The target is flavodoxin from Spirochaeta thermophila.

Target sequence: MSTLIVYYSHTGTTHEIVEILRSNLSCDIERISLRHPLPPRGWRLYLLGGYQSIFRRRPPLNPLGKDPSLYDTVILGFPVWAGHLPSPMRSLLSSGTIHHRRCAIFCSYAGNPGKALEEGVRLLEHHENRVVSIAGFREEMPSEDREQAILSWAETFR

Starting binder sequence: HEEELEEVAEQAEELKEIIKKHLKEGKEKFGDDEEAMQEVMKQFKDAIKIFIKEVEEVLEEMQ

Predicted starting complex, target first:
Amino acid sequence: MSTLIVYYSHTGTTHEIVEILRSNLSCDIERISLRHPLPPRGWRLYLLGGYQSIFRRRPPLNPLGKDPSLYDTVILGFPVWAGHLPSPMRSLLSSGTIHHRRCAIFCSYAGNPGKALEEGVRLLEHHENRVVSIAGFREEMPSEDREQAILSWAETFR
Amino acid sequence: HEEELEEVAEQAEELKEIIKKHLKEGKEKFGDDEEAMQEVMKQFKDAIKIFIKEVEEVLEEMQ
Repeated sequence: MSTLIVYYSHTGTTHEIVEILRSNLSCDIERISLRHPLPPRGWRLYLLGGYQSIFRRRPPLNPLGKDPSLYDTVILGFPVWAGHLPSPMRSLLSSGTIHHRRCAIFCSYAGNPGKALEEGVRLLEHHENRVVSIAGFREEMPSEDREQAILSWAETFR
Repeated sequence: HEEELEEVAEQAEELKEIIKKHLKEGKEKFGDDEEAMQEVMKQFKDAIKIFIKEVEEVLEEMQ
């Protein structure tokens, strides 16, 4: 069974989760990126990134290098911005690029994941995907506990 | 240090202008939806907190 992880990571926290997942899964990796990048950090990132998430913007992405239709399972990962699905992931999931796949979805969040996972599931199901697993990984969790939670989650959908 | 203070002032003006723009756009898109507007206002508050922290770092550098 072939697996692709497609994810967005701005400050690296989602990327860290992906590295833990791929250490225990045989999978390929696709890190998505915006054609017009958001600021790397600081108040500008919070204001602009949060705005795009709250206003449900769909900024253009750079083309994907891997074709999700070639994989049996697609795992989607992203950070939560302002309690919503972040704009890069909204662009991907709204595009229909991922369709008719067995999917799992996860997020990295501080405080409360809000509506982000629910929005992601809705967009995936709109494009005829079957969402078989959902997880949120809280950034404040101690590193060893968080890694164990990620590994335990990976086992539930192997 | 004079240049660093001028940059802080420019950033404060930029922050103000972005907030004004986003507030206007939020009212147009969400209208009287109080929950949505609270999300917008929380976003301004969080960005301002980060800006204040960045200003504090500049001031520490100047001592």

Every structure here is computed, and every outcome reflects how a model scores the predicted interface, so nothing is measured.

## Mutant 1: A47L and E54R

We begin on the binder's second helix, where Ala47 rests against the target's Leu47 and Glu54 hydrogen-bonds to the backbone of the target's Trp43. With A47L and E54R, predicted affinity decreases sharply. The model cannot place this mutant reliably. Leucine may crowd a tight spot, or arginine may spoil the hydrogen bond. The starting design remains the current lead.

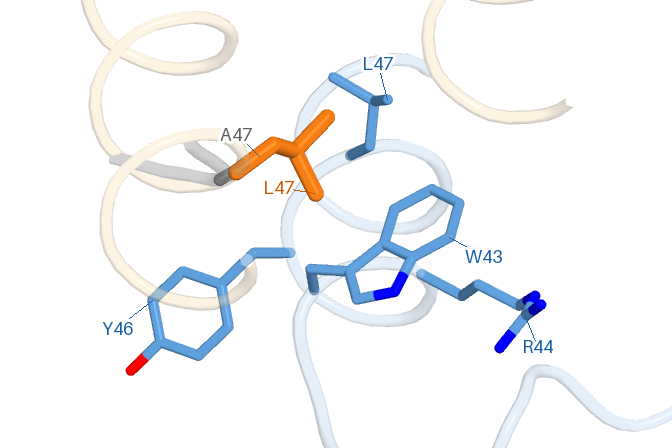
A47L, overlaid on the earlier pose near target Trp43 and Leu47, with the old side chain gray, the new one orange and target residues blue. Here and below, any dashes link polar atoms that lie close in one sampled model; only those that persist from model to model count as bonds in the text.

## Mutant 2: E25Y and F51L

Next, E25Y replaces a hydrogen-bond partner of the target's Tyr51, and F51L removes a ring lying against its Trp43. The modelled interface deteriorates badly, and no dependable pose emerges. Losing either the carboxylate or the aromatic surface could be responsible.

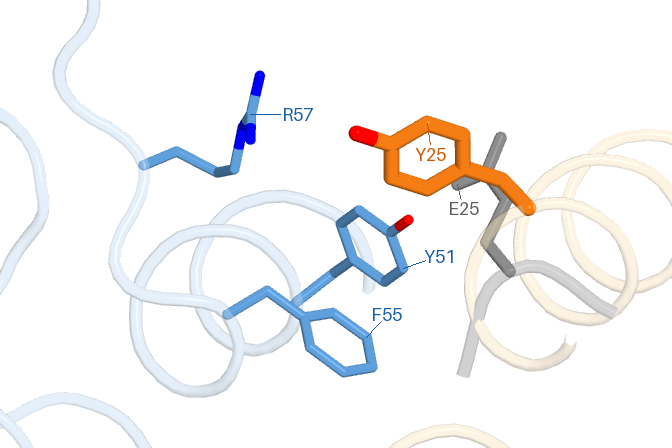
E25Y beside target Tyr51, Phe55 and Arg57.

## Mutant 3: L15V and E35D

L15V shortens a side chain touching the target's Trp43, and E35D shortens one that forms a salt bridge with its Lys115. This mutant is far inferior by the score. The valine still meets Trp43, but the aspartate finds no lasting partner. Keeping the charge may not be enough without glutamate's reach.

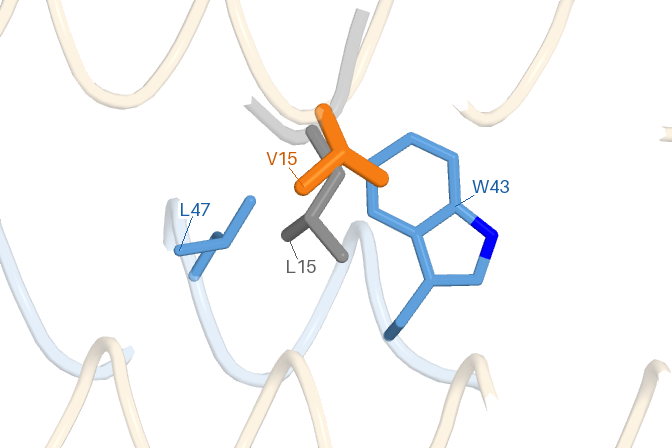
L15V with target Trp43 and Leu47.

## Mutant 4: F30W and E39N

The binder's Phe30 lies against target Ile54 and Phe55, while its Glu39 touches Ile54 and hydrogen-bonds to His84. Together, F30W and E39N are computed to be unfavorable. The tryptophan contacts target Phe55 and Arg56, and the asparagine keeps only Ile54. Losing His84 is a plausible cost, though either substitution could be at fault.

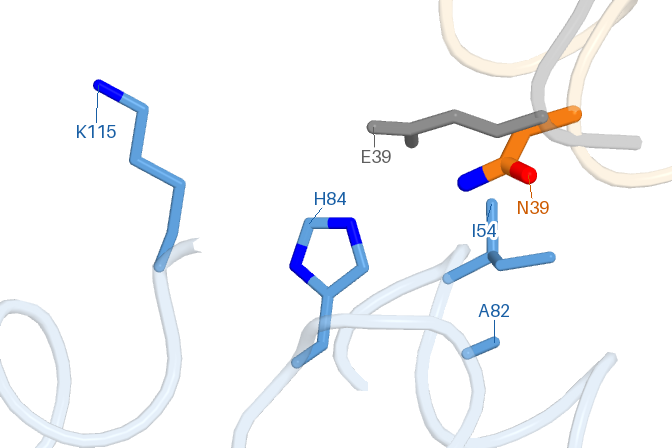
E39N near target Ile54 and His84.

## Mutant 5: F30W and A47S

Now F30W, at the target's Ile54 and Phe55, is paired with A47S, at the small residue facing its Leu47. Predicted affinity increases, and both substitutions pass into the current lead.

The broader tryptophan ring reaches target Phe55 and Arg57. Serine keeps the Leu47 contact and adds a hydrogen bond to that residue's backbone, which suggests that a small hydroxyl suits this close approach. We cannot divide the credit, but F30W appears in mutant 4 as well, so its companion evidently matters.

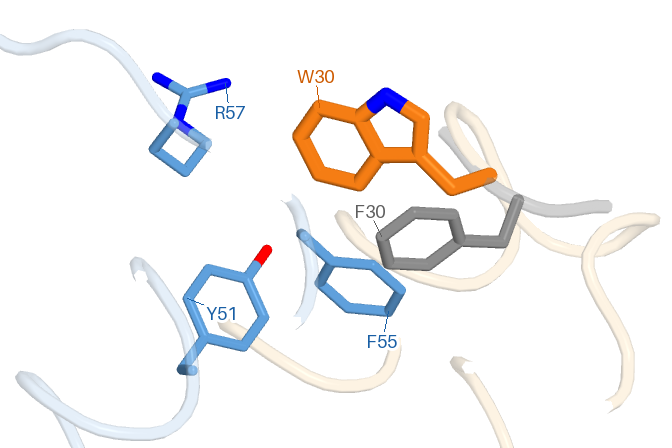
F30W with target Tyr51, Phe55 and Arg57.

## Mutant 6: Q43Y and F51T

On the second helix, binder Gln43 hydrogen-bonds to the backbone of target Tyr46 and lies over Gly50 and Ile54. Binder Phe51 touches the target's Trp43. Q43Y with F51T is expected to reduce affinity greatly. The binder's placement becomes uncertain, perhaps because a bulky ring replaces a backbone-binding amide while threonine offers Trp43 little surface.

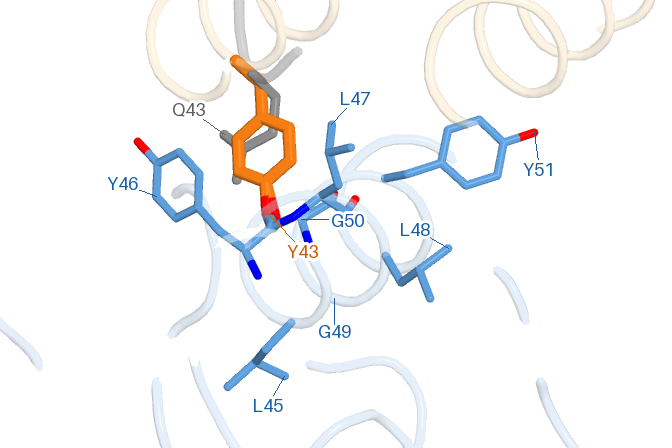
Q43Y along the target stretch from Leu45 to Tyr51.

## Mutant 7: Q43F and I50L

Q43F replaces the same backbone-binding amide, and I50L reshapes a side chain touching target Trp43 and Tyr46. The modelled interface deteriorates severely. Leucine keeps both contacts, and phenylalanine spreads across target Tyr46, Leu47, Gly50, Tyr51, Ile54 and Ala82, but it cannot make the hydrogen bond. Wider contact may be poor compensation for that polar link.

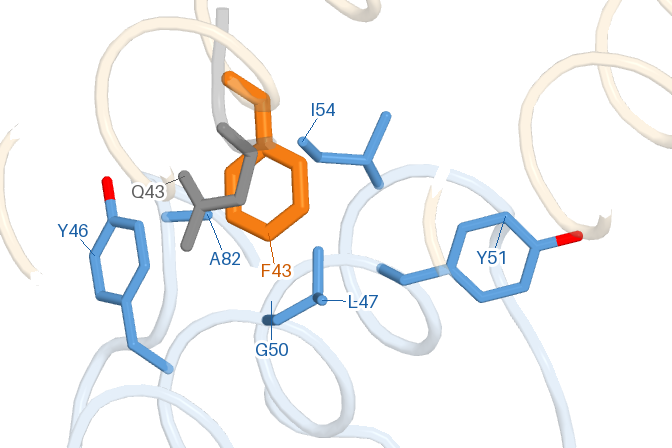
Q43F among target Tyr46, Gly50, Ile54 and Ala82.

## Mutant 8: L15Q and G26A

On the first helix, binder Leu15 meets the target's Trp43, and binder Gly26 just grazes its Tyr51 and Phe55. L15Q with G26A proves much inferior by the score, with no trustworthy pose. Glutamine puts a polar group into a hydrophobic contact, and alanine's methyl may intrude where the chains run close.

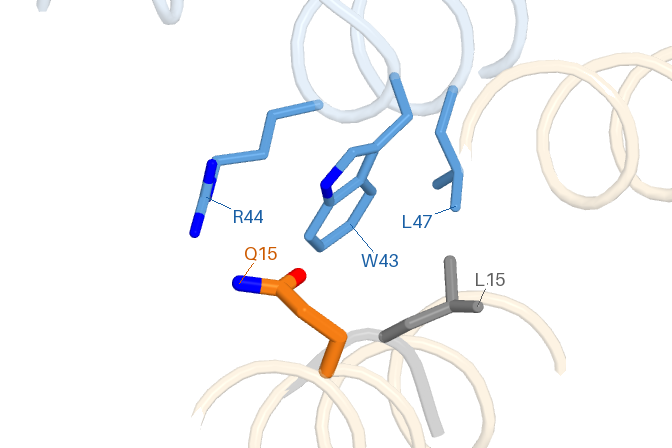
L15Q, overlaid on the earlier pose near target Trp43 and Leu47.

## Mutant 9: E39D and S47Q

E39D shortens the partner of target Ile54 and His84, while S47Q lengthens the residue hydrogen-bonded to the target's Leu47 backbone. Predicted affinity decreases steeply, and the model settles on no convincing arrangement. Like leucine in mutant 1, glutamine may be too large for binder position 47, though aspartate could also fall short of His84.

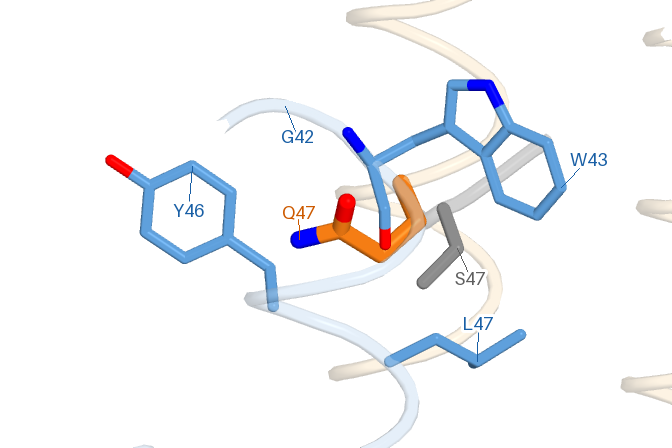
S47Q near target Trp43, Tyr46 and Leu47.

## Mutant 10: E35Y and E39M

E35Y and E39M replace two acids, the partners of target Lys115 and His84 respectively. The pair is computed to be highly unfavorable. Tyrosine only brushes Lys115, and methionine retains just target Ile54. With both the salt bridge and the hydrogen bond gone, the likely lesson is that this patch prefers polar partners.

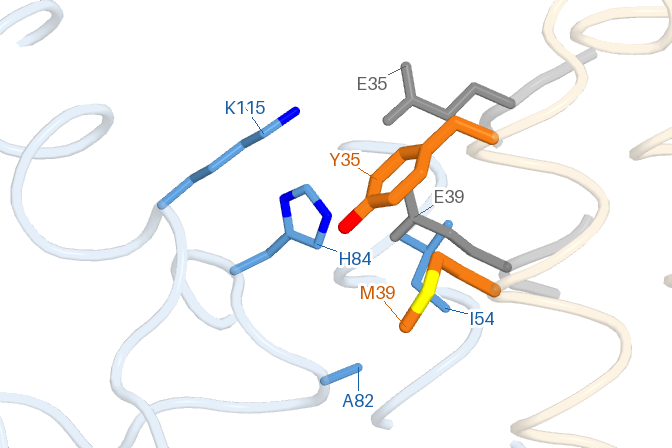
E35Y and E39M with target Ile54, His84 and Lys115.

## Mutant 11: I18L and H22Q

Binder Ile18 touches target Trp43 and Leu47. Binder His22 lies against target Leu48 and Tyr51, with a backbone hydrogen bond to the latter. With I18L and H22Q, the modelled interface deteriorates. Leucine keeps the same partners, while glutamine touches Leu47 and Tyr51 and bonds to the Leu47 backbone, but leaves Leu48. A ring may cover this hydrophobic surface better.

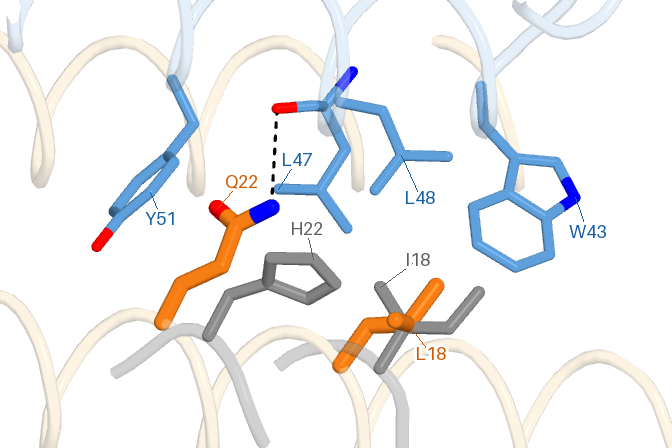
I18L and H22Q facing target Trp43, Leu47, Leu48 and Tyr51.

## Mutant 12: L15Y and V40F

Here L15Y introduces a ring at the contact with target Trp43, and V40F adds another where valine meets target Ile54 and Phe55. A large decrease in predicted affinity follows. No reliable complex is modelled, possibly because one or both rings overfill the available space.

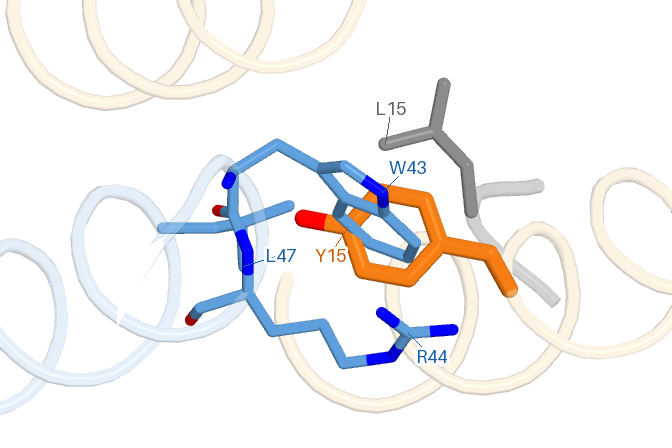
L15Y, overlaid on the earlier pose near target Trp43 and Arg44.

## Mutant 13: H22F and Q43N

H22F changes the ring lying against target Leu48 and Tyr51, and Q43N shortens the amide bonded to the target's Tyr46 backbone. The modelled interface improves. This mutant becomes the current lead, carrying F30W and A47S with it.

Phenylalanine covers target Leu47, Leu48 and Tyr51, a nonpolar surface that should suit it. Asparagine hydrogen-bonds to the backbones of both Tyr46 and Leu47 and still lies over Gly50 and Ile54. Glycine leaves the target's helix backbone exposed here, which probably favors a compact amide. Either substitution, or both, may supply the gain.

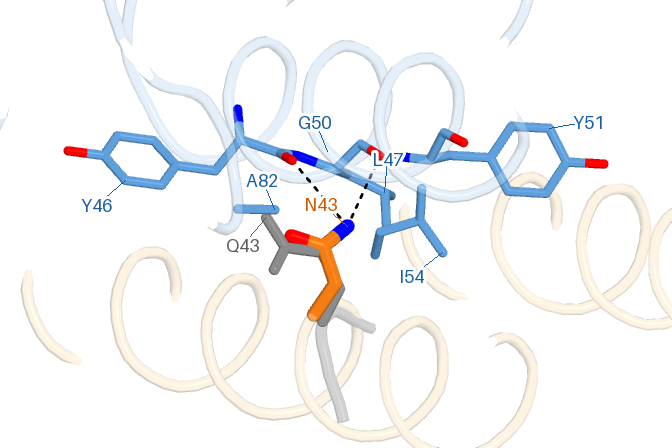
Q43N against target Tyr46, Leu47, Gly50 and Ile54.

## Mutant 14: E39S and F51Y

E39S trims the partner of target Ile54 and His84, and F51Y adds a hydroxyl to the ring against target Trp43. The combination is expected to reduce affinity. Tyrosine keeps its contact, whereas serine holds only Ile54, and binder Trp30 loses target Arg57. Those losses may explain the result, although the added hydroxyl could contribute.

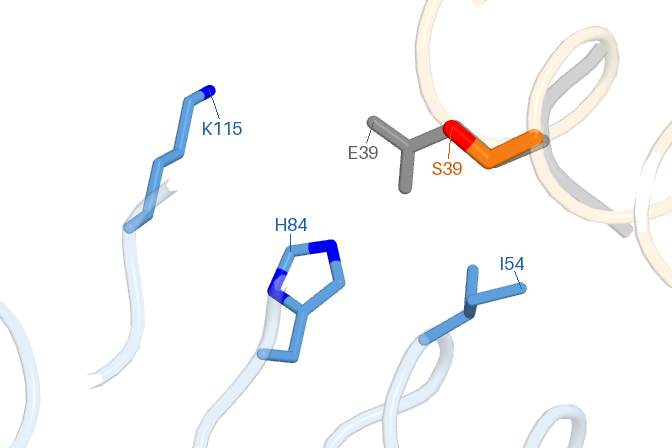
E39S near target Ile54 and His84.

## Mutant 15: Q11W and A36Y

Binder Gln11 touches and hydrogen-bonds to target Trp43, and binder Ala36 sits against target Phe55. Q11W with A36Y is inferior by the score. The new tryptophan scarcely reaches the target, and the tyrosine meets target Ile54 instead of Phe55. Binder Ile18 and Val40 also lose their respective contacts with Trp43 and Phe55, so the added bulk seems to disturb neighboring packing.

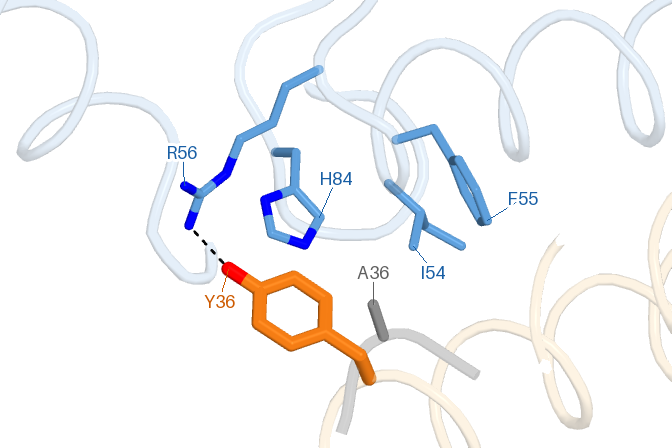
A36Y beside target Ile54 and Phe55.

## Mutant 16: N43F and I50L

N43F replaces the amide bonded to the backbones of target Tyr46 and Leu47, while I50L alters the contact with target Gly42, Trp43 and Tyr46. Predicted affinity decreases. Phenylalanine again touches a broad patch without hydrogen-bonding, and leucine loses Gly42. This echoes mutant 7 and supports an amide at binder position 43, but the shared I50L leaves the cause open.

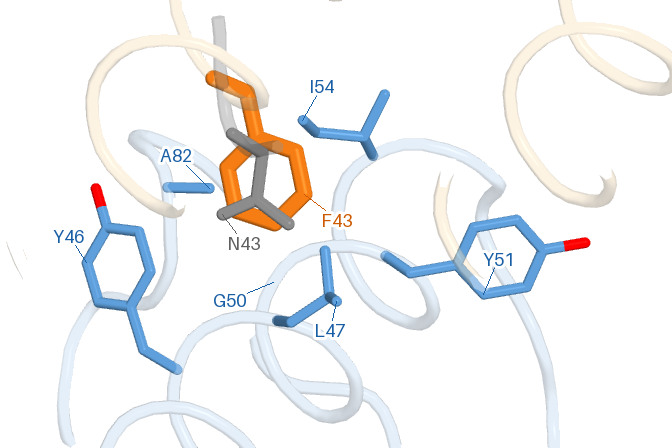
N43F among target Tyr46, Leu47, Gly50 and Ile54.

## Mutant 17: L15F and E39R

L15F enlarges a side chain at target Trp43, and E39R reverses the charge facing target Ile54 and His84. These substitutions are computed to be strongly unfavorable. Both new residues keep the old partners, including the His84 hydrogen bond, so their own contacts do not explain the drop. Elsewhere, binder Glu35 loses its salt bridge, perhaps because arginine adds positive charge near target Lys115, and binder Asn43 loses its bond to target Tyr46.

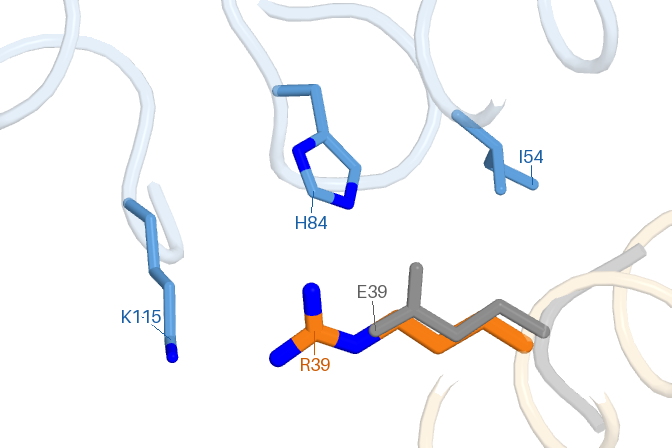
E39R with target Ile54, His84 and Lys115.

## Mutant 18: E39L and E54A

E39L removes the acid bonded to target His84, and E54A removes one that now only skims target Gly42 and Trp43. The modelled interface deteriorates greatly. Leucine keeps only target Ile54, alanine makes no persistent contact, and binder Asn43 again loses its bond to target Tyr46. The missing polar links are a likely cause.

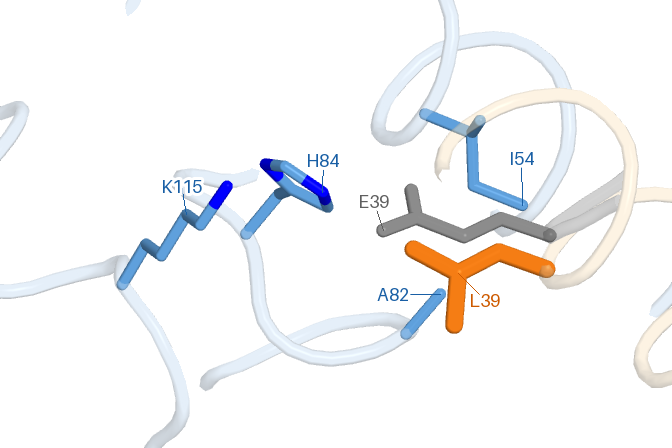
E39L near target Ile54, Ala82 and His84.

## What this target wants from a binder

The best design overall is mutant 13, which carries H22F, F30W, Q43N and A47S. It is far superior to the start by the score, and its interface is predicted with confidence.

Final binder sequence: HEEELEEVAEQAEELKEIIKKFLKEGKEKWGDDEEAMQEVMKNFKDSIKIFIKEVEEVLEEMQ

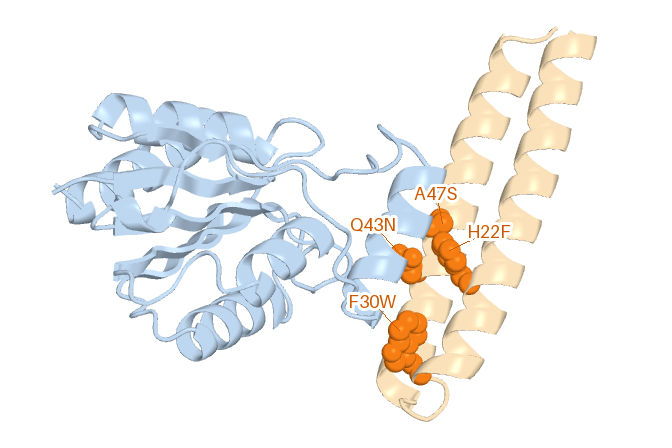
The final complex, with the target pale blue, the binder pale orange and the side chains that differ from the start shown as orange spheres.

The predictions favor two helices that cover the target's hydrophobic stretch from Trp43 to Phe55. Around target Trp43, they favor the binder's original Leu15, Ile18, Ile50 and Phe51, with Gln11 supplying a hydrogen bond. Further along, they favor aromatic rings: binder Phe22 over target Leu47, Leu48 and Tyr51, and binder Trp30 against target Phe55 and Arg57. Beside that Phe55, the binder's Ala36 and Val40 appear best kept small.

Where the second helix approaches the target's backbone, the model prefers compact hydrogen-bonding residues, binder Asn43 and Ser47. Around the edges it retains glutamates, with binder positions 14, 25, 35 and 39 paired respectively with target Arg44, Tyr51, Lys115 and His84.

The predictions argue against large side chains at binder position 47, rings at 43, and replacing Leu15, Glu35, Glu39 or Phe51. Because substitutions always come in pairs here, each single-position preference remains an inference. Overall, they favor close hydrophobic fit with the polar links preserved, rather than extra bulk.